# Editing a Minibinder Against a MoaD/ThiS Family Protein

The target was a MoaD/ThiS family protein from Nonomuraea.

Target sequence: MALGKVRYWAAAKQAAGVAEETFEAATLGELMTKITENRAELARIVSRSSFLIDGSPVGKRPHDEVPLGDGVTVEVLPPFAGG

Starting binder sequence: DSREKKKFLREVIKWTQSYLNQLQAKKKKAKKKGGKKKAEAAAAEEIAEARELLRFLRRLLRSL

Predicted starting complex, target first:
């Protein structure tokens, strides 16, 4: 398990209610599950969002196969409308 | 692949710039009504956040 920081931008920040928070998760998929628990609005935004892991886009990799290292910063970038 | 990274960052920069333009137009409209108060302060804060994100994204794109 890794200790990291997730940062929310724009609509994701509004839905989360905070600009950033710490997390414990081993993969991007686990992080997405944890941050969306009991947060229906955030879950809808995250499902259509793009992610940066320490500044690098995730691309086409399945999220459950993307490992997170200690001290990682994950950026949540909501989509442009309709996109 | 750096081509795909650049393409992604250009898309997000486009979105962020469009969002900033919308916020600035909204603030100009509120100013034209003459009164304002909390609405203008909220708009200014959103503008500052959009500019910070745009600065961050442009820095990433330049590093590629």
């Amino acid at each position: 398990m890794a200790l990291g920081k997730v940062r929310y931008w724009a609509a994701a920040k509004q839905a989360a209610g905070v600009a950033e928070e710490t997390f414990e998760a081993a993969t991007l998929g686990e992080l997405m599950t944890k941050i969306t628990e009991n947060r229906a609005e955030l879950a809808r935004i995250v499902s259509r969002s793009s992610f940066l892991i320490d500044g690098s886009p995730v691309g086409k990799r399945p999220h459950d196969e993307v490992p997170l290292g200690d001290g990682v910063t994950v950026e949540v970038l909501p989509p442009f409308a309709g996109g | 692949d750096s081509r795909e990274k650049k393409k992604f960052l250009r898309e997000v920069i486009k979105w962020t710039q469009s969002y900033l333009n919308q916020l600035q137009a909204k603030k100009k409209k509120a100013k034209k009504k003459g009164g304002k108060k909390k609405a203008e302060a909220a708009a200014a804060e959103e503008i500052a956040e959009a500019r910070e994100l745009l600065r961050f994204l442009r820095r990433l794109l330049r590093s590629l």

Every structure and every change in binding described here was computed, and none was measured.

## Mutant 1

The binder's Lys5 was changed to Glu and Phe8 to Ile in helix 1, and Glu49 to Leu in helix 2. The starting design, the first incumbent, could not be placed reliably on the target, so its contacts were unknown. Applied to this binder, the edits were predicted to be detrimental to binding. The mutant also lacked a reliable placement, leaving the loss unexplained.

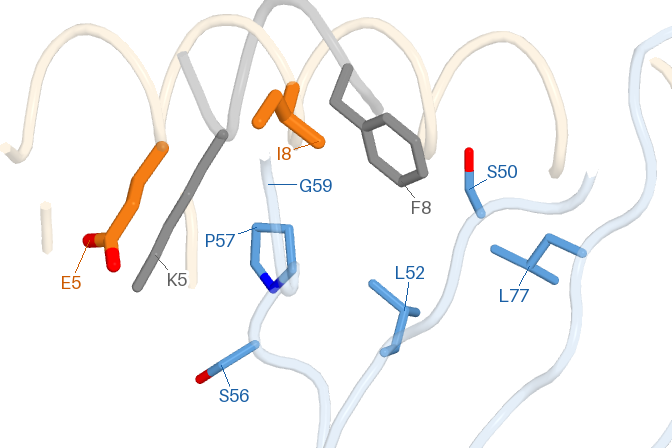
Phe8 to Ile and Lys5 to Glu with target Leu52, Pro57 and Leu77, showing old side chains in gray, new ones in orange and target residues in blue. In every panel, a dashed line is a polar contact in that particular model; the description keeps to bonds found in a majority of the models.

## Mutant 2

The starting binder next received Lys5 to His and Ser18 to Met in helix 1, and Glu49 to Trp in helix 2. The mutant's predicted affinity was lower than the incumbent's. The added nonpolar surface produced no dependable binding mode.

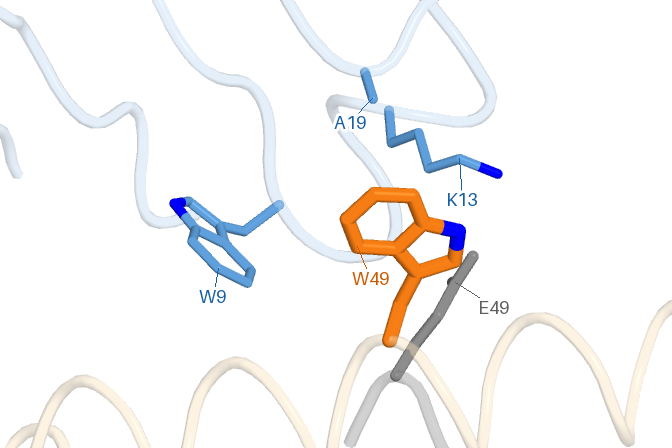
Glu49 to Trp with target Trp9, Lys13 and Ala19.

## Mutant 3

Phe8 to Gln and Leu53 to Lys made one hydrophobic residue on each binder helix polar. The mutant was predicted to be a worse binder than the incumbent. No contacts could be assigned, but the edits may have removed surface needed for folding or docking.

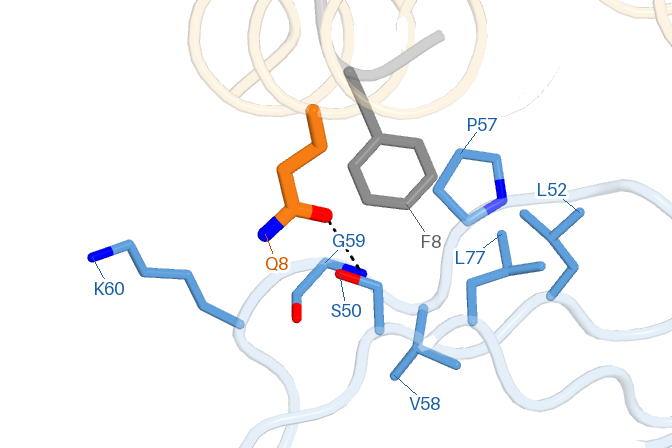
Phe8 to Gln with target Ser50, Leu52, Pro57 and Leu77.

## Mutant 4

Phe8 to Leu and Phe56 to Leu replaced an aromatic ring on each binder helix. According to the structural model, the edits left binding essentially unaffected, and they were not retained. Docking remained uncertain, although leucine plausibly preserved the hydrophobic character of both sites.

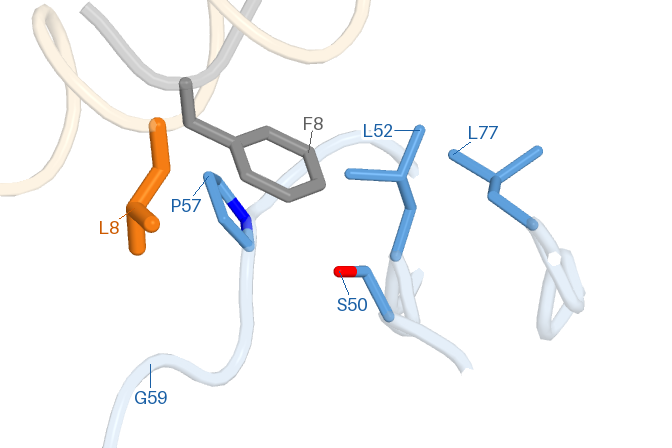
Phe8 to Leu with target Ser50, Leu52, Pro57 and Leu77.

## Mutant 5

A charge reversal, Glu46 to Arg, accompanied Phe56 to Leu in the binder's second helix. Computed affinity showed no real departure from the incumbent, which stayed in place. With neither design convincingly docked, the tie said little about either position's role in an interface.

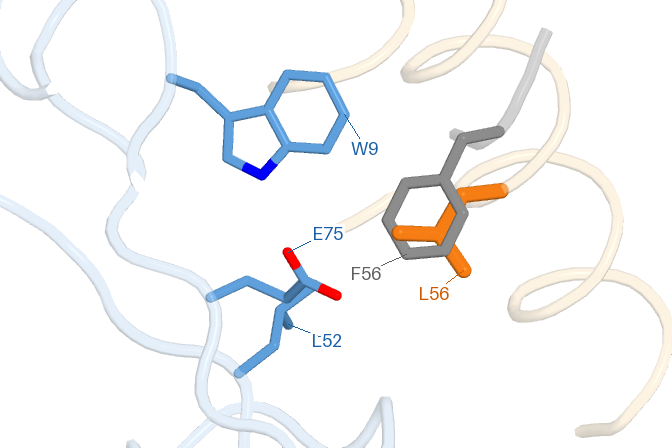
Phe56 to Leu with target Trp9, Leu52 and Glu75.

## Mutant 6

Phe8 to Val removed a ring from helix 1, while Glu49 to Tyr added one to helix 2. In this binder, the pair was predicted to harm binding. There were no trustworthy contacts to examine, though valine's small size and low helix propensity may have contributed.

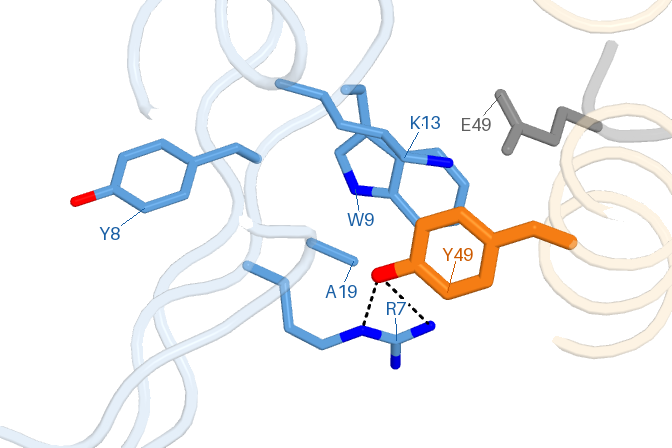
Glu49 to Tyr with target Arg7, Trp9 and Lys13.

## Mutant 7

Leu53 to Val shortened one side chain in the binder's second helix, and Leu60 to Glu put a charge two turns further along. Modelled affinity fell below that of the incumbent. The mutant's placement was unresolved, but the edits probably eroded the hydrophobic face shared by these positions.

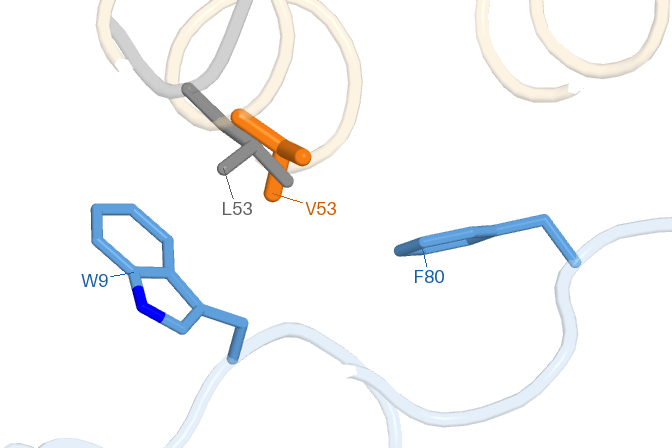
Leu53 to Val with target Trp9 and Phe80.

## Mutant 8

The binder's Trp15 was changed to Val in helix 1, and Phe56 to Lys in helix 2. The mutant was expected to bind less well than the incumbent. Removing two large aromatic groups was a possible cause, though no reliable complex supported that inference.

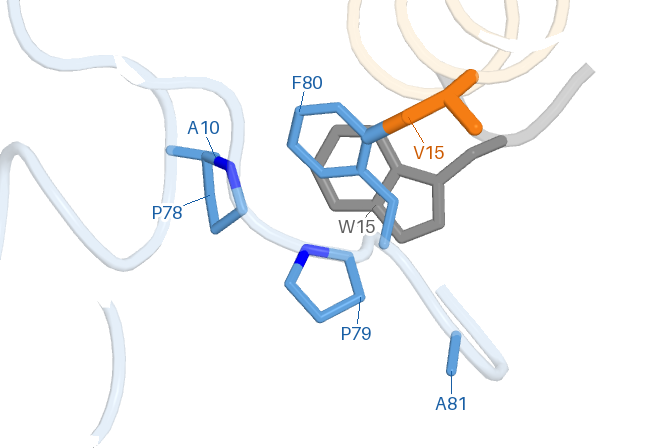
Trp15 to Val with target Ala10, Pro79 and Phe80.

## Mutant 9

Leu53 to Lys and Phe56 to Leu were combined in the binder's second helix. According to the model, they decreased binding, again without a settled placement. Both mutants carrying Lys53 had now lost, whereas Leu56 had appeared in two ties, so suspicion fell on the charge at position 53.

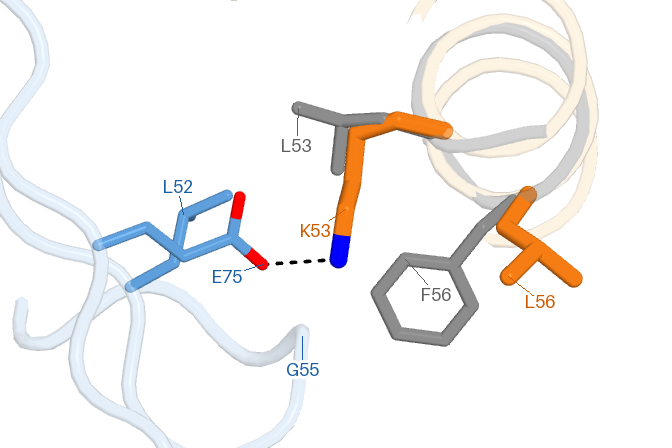
Leu53 to Lys and Phe56 to Leu with target Leu52, Gly55 and Glu75, the old binder laid onto the new pose.

## Mutant 10

The binder received Lys5 to Arg in helix 1, with Glu49 to Asn and Leu53 to Val in helix 2. Predicted affinity stayed about level with the incumbent's, and the edits were dropped. Contacts remained unknown. The tie suggested that Glu60 had been the costlier part of mutant 7, unless the other edits here offset a penalty from Val53.

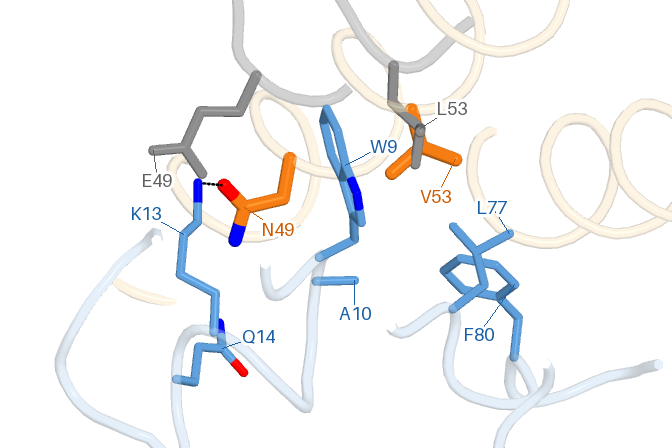
Glu49 to Asn and Leu53 to Val with target Trp9, Lys13, Gln14 and Phe80.

## Mutant 11

Phe8 to Thr in helix 1 was joined by Leu53 to Met and Leu60 to Tyr in helix 2. Applied to the starting binder, these edits were predicted to be detrimental. No credible interface emerged to show which was responsible.

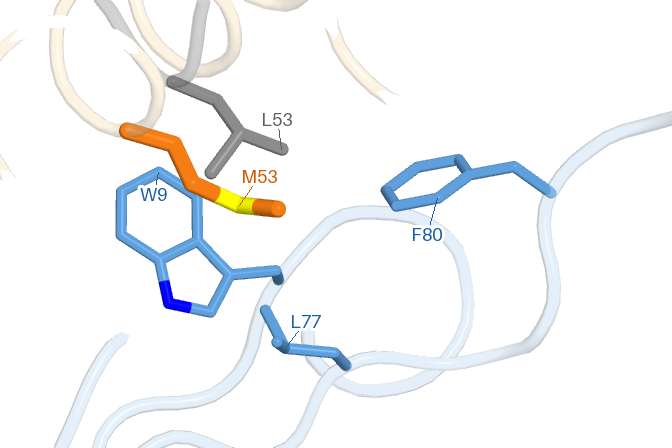
Leu53 to Met with target Trp9, Leu77 and Phe80.

## Mutant 12

The binder's Lys5 was changed to Thr early in helix 1, and Ser63 to Lys at the end of helix 2. Neither old residue had known contacts. The mutant's predicted affinity was far higher than the incumbent's, and it became the new incumbent.

The binder now docked with confidence. Thr5 rested against target Pro57, while Lys63 made no consistent contact. A short side chain bearing a methyl group could plausibly fit against proline's nonpolar ring better than a long, charged lysine. This made Thr5 the likelier contributor, although the two edits were never separated.

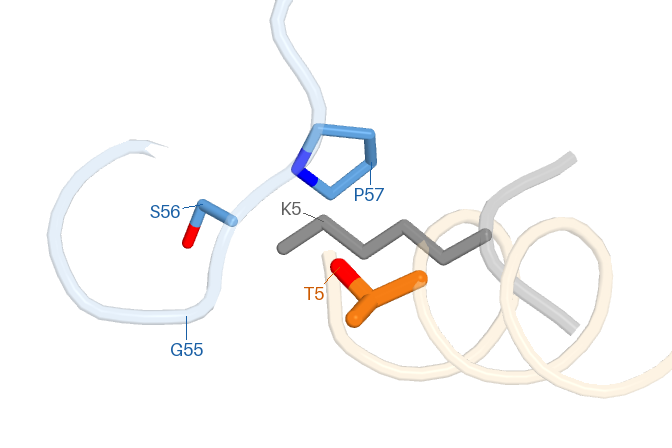
Lys5 to Thr with target Gly55, Ser56 and Pro57.

## Mutant 13

The new incumbent received Trp15 to Lys and Phe56 to Leu. Trp15 had only grazed target Phe80, whereas Phe56 had packed against target Trp9, Leu52 and Glu75. The mutant was predicted to be a far worse binder, and it was discarded.

It no longer had a reliable placement. Leucine may have been too small to span the patch covered by the phenylalanine ring, a cost that could have stayed hidden in the undocked starting design. Exchanging the large indole at position 15 for a charge could also have mattered.

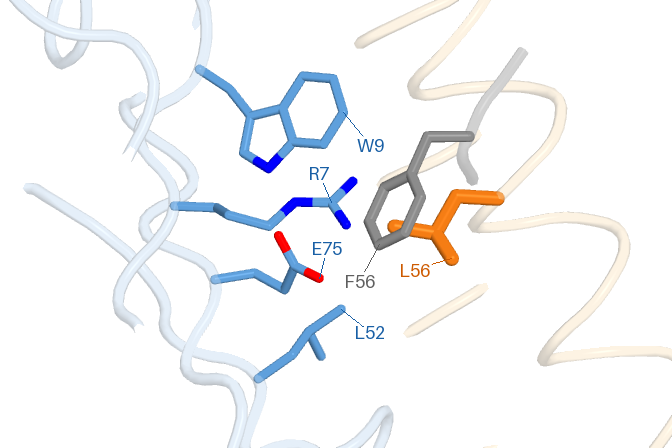
Phe56 to Leu with target Arg7, Trp9, Leu52 and Glu75.

## Mutant 14

The binder edits were Thr5 to Trp, Trp15 to Tyr and Glu46 to Gln. Thr5 had lain against target Pro57, while Trp15 and Glu46 had brushed target Phe80 and Gln14, respectively. According to the structural model, the edits greatly decreased binding, and the incumbent stood.

Confident docking was again lost. Tryptophan may have been too bulky for the space beside target Pro57, though the other edits could not be excluded.

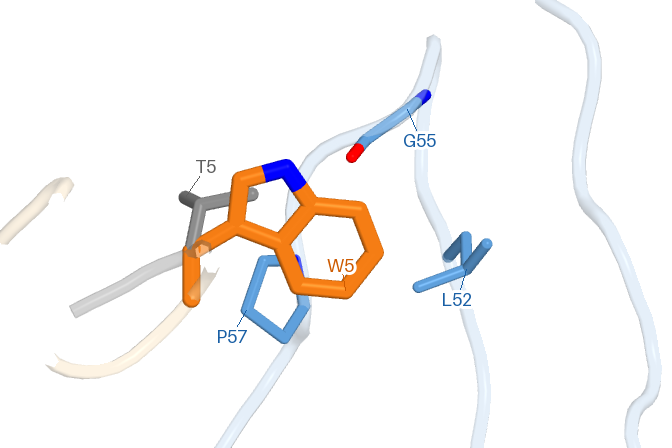
Thr5 to Trp with target Leu52, Gly55 and Pro57.

## Mutant 15

Glu49 to Asn and Glu52 to Ala were made in helix 2, with Leu64 to Val at the binder's tail. Glu49 had formed a salt bridge with target Lys13 and a hydrogen bond to target Gln14, and had packed against target Ala10 and Gln14. Glu52 had just reached target Trp9, and Leu64 had no persistent contact. Computed affinity showed an improvement over the incumbent, and all three edits were carried forward.

Asn49 formed a hydrogen bond to target Lys13, Ala52 still skimmed target Trp9, and Val64 had no steady partner. These contacts did not explain the gain, since a salt bridge had been given up. Perhaps the shorter, neutral side chains let helix 2 settle at a lower cost in shedding water, but no single edit could be credited.

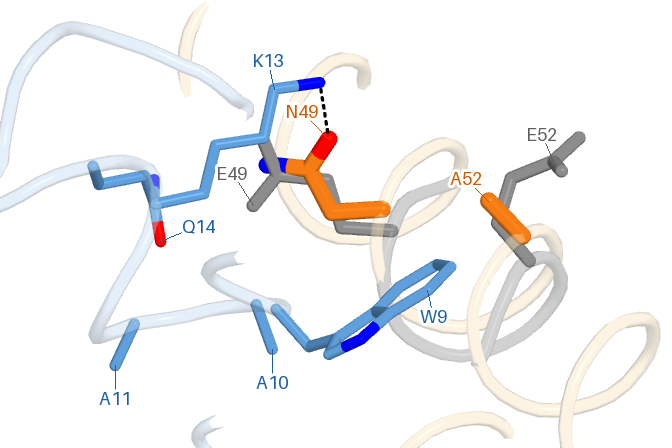
Glu49 to Asn and Glu52 to Ala with target Trp9, Ala10, Lys13 and Gln14.

## Mutant 16

The binder's Leu53 was changed to Phe and Phe56 to Leu, moving the ring one turn along helix 2. Leu53 had nestled against target Trp9 and Phe80, and Phe56 against target Trp9, Leu52 and Glu75. Applied to this binder, the swap was predicted to be highly detrimental, and it was rejected.

The mutant could not be docked reliably. Since its composition was unchanged, shape was the likely issue: a ring at 53 might have crowded the target's aromatic residues, while leucine at 56 might have left a gap.

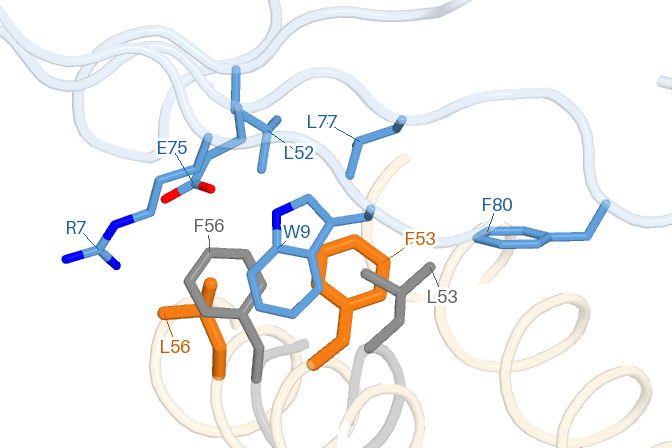
Leu53 to Phe and Phe56 to Leu with target Trp9, Leu52, Glu75 and Phe80.

## Mutant 17

Glu46 to Asp and Leu60 to Phe were made in the binder's second helix. Glu46 had lightly touched target Gln14, and Leu60 had rested on target Gly55. The mutant's modelled affinity was far lower than that of the incumbent, which was kept.

No dependable placement survived. Glycine has no side chain, so Leu60 had lain against the target's backbone, where a larger, rigid ring may not have fitted. Aspartate, a poorer helix former than glutamate, may also have contributed.

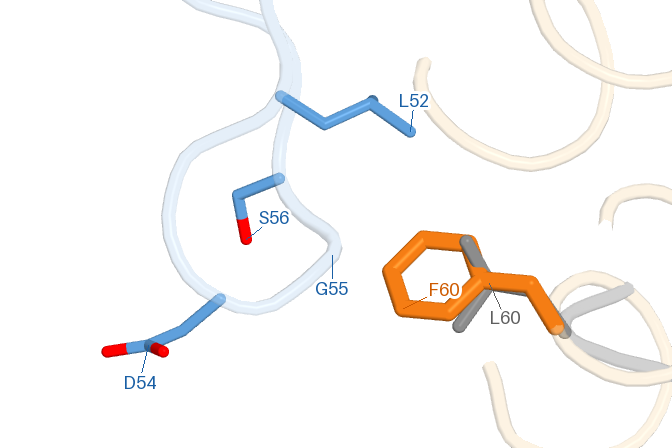
Leu60 to Phe with target Leu52, Asp54, Gly55 and Ser56, the mutant laid onto the earlier design's pose.

## Mutant 18

The binder received Thr16 to Val in helix 1 and Glu46 to Gln in helix 2. Thr16 had packed against target Phe80, and Glu46 had made marginal contact with target Gln14. According to the structural model, the edits increased binding, and this mutant became the incumbent.

Both new residues kept those contacts, although binder Phe56 lost its packing against target Leu52. Valine resembles threonine in shape but has a methyl in place of the hydroxyl, which probably suited the nonpolar ring of target Phe80. Removing the charge at 46 could also have helped. Its presence in this gain made Gln46 an unlikely cause of the loss in mutant 14.

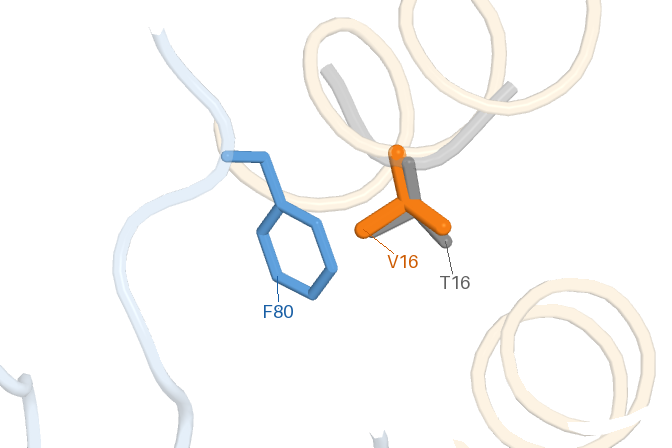
Thr16 to Val with target Phe80.

## Mutant 19

The binder edits were Gln22 to Ser in helix 1, with Asn49 to Glu and Phe56 to Leu in helix 2. In the incumbent, Gln22 had no lasting contact, Asn49 lay against target Ala10 and hydrogen-bonded to target Lys13, and Phe56 packed against target Trp9 and Glu75. The mutant was predicted to be a far worse binder than the incumbent and was set aside.

Ser22 found no steady partner, while Glu49 regained its salt bridge with target Lys13 and leaned on target Trp9. Leu56 only grazed target Glu75. In helix 1, Phe8 lost its packing against target Leu77, as did Leu9 against target Leu52. The smaller residue at 56 may have loosened both helices' hold, or Glu49 may have shifted the binder. The restored salt bridge evidently did not make up for the losses.

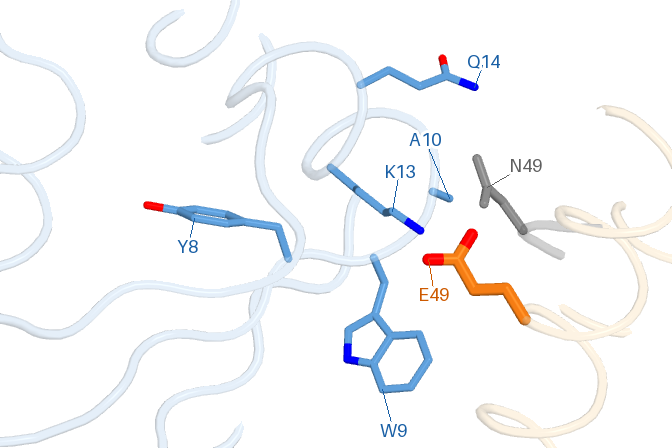
Asn49 to Glu with target Trp9, Ala10, Lys13 and Gln14.

## The final design

The best design was mutant 18, which had a confidently modelled interface and was predicted to bind far better than the start. It carried Lys5 to Thr, Thr16 to Val, Glu46 to Gln, Glu49 to Asn, Glu52 to Ala, Ser63 to Lys and Leu64 to Val.

Final binder sequence: DSRETKKFLREVIKWVQSYLNQLQAKKKKAKKKGGKKKAEAAAAEQIANARALLRFLRRLLRKV

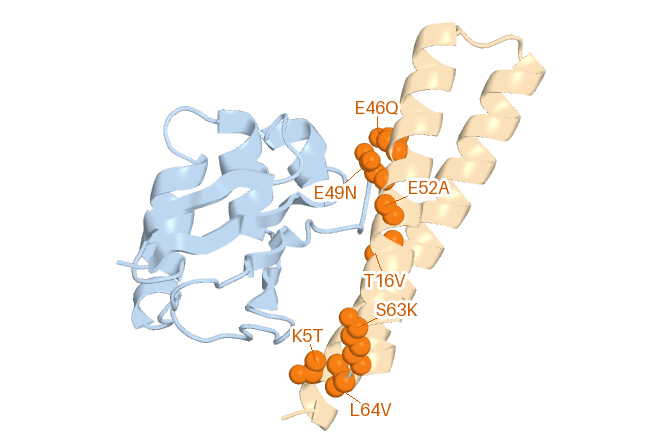
The whole final complex, with the target in pale blue, the binder in pale orange and side chains that differ from the start as orange spheres.

## What the predictions favored

The predictions favored a largely hydrophobic face spanning both binder helices. On helix 1, a compact Thr5 met target Pro57, Phe8 covered target Ser50, Leu52, Pro57 and Leu77, and Leu9 added packing against target Leu52. Nonpolar Val16 and aromatic Tyr19 both engaged target Phe80. On helix 2, aliphatic Leu53 met target Trp9 and Phe80, the ring of Phe56 met target Trp9 and Glu75, and Leu60 lay on target Gly55. A short, neutral Asn49 touched target Ala10 and supplied a hydrogen bond to target Lys13.

Because edits always came in groups, the preferences at single positions remained inferences. The predictions argued against a bulky residue at binder position 5, polar or beta-branched residues at 8, large hydrophobic residues at 49, and a charge or ring at 53. Every mutant that replaced Trp15 or Leu60 also fared worse. Once the binder had docked, every mutant with leucine at 56 was predicted to bind far more weakly, so the favored course was to keep that ring and the hydrophobic residues around it, and to make modest edits nearby.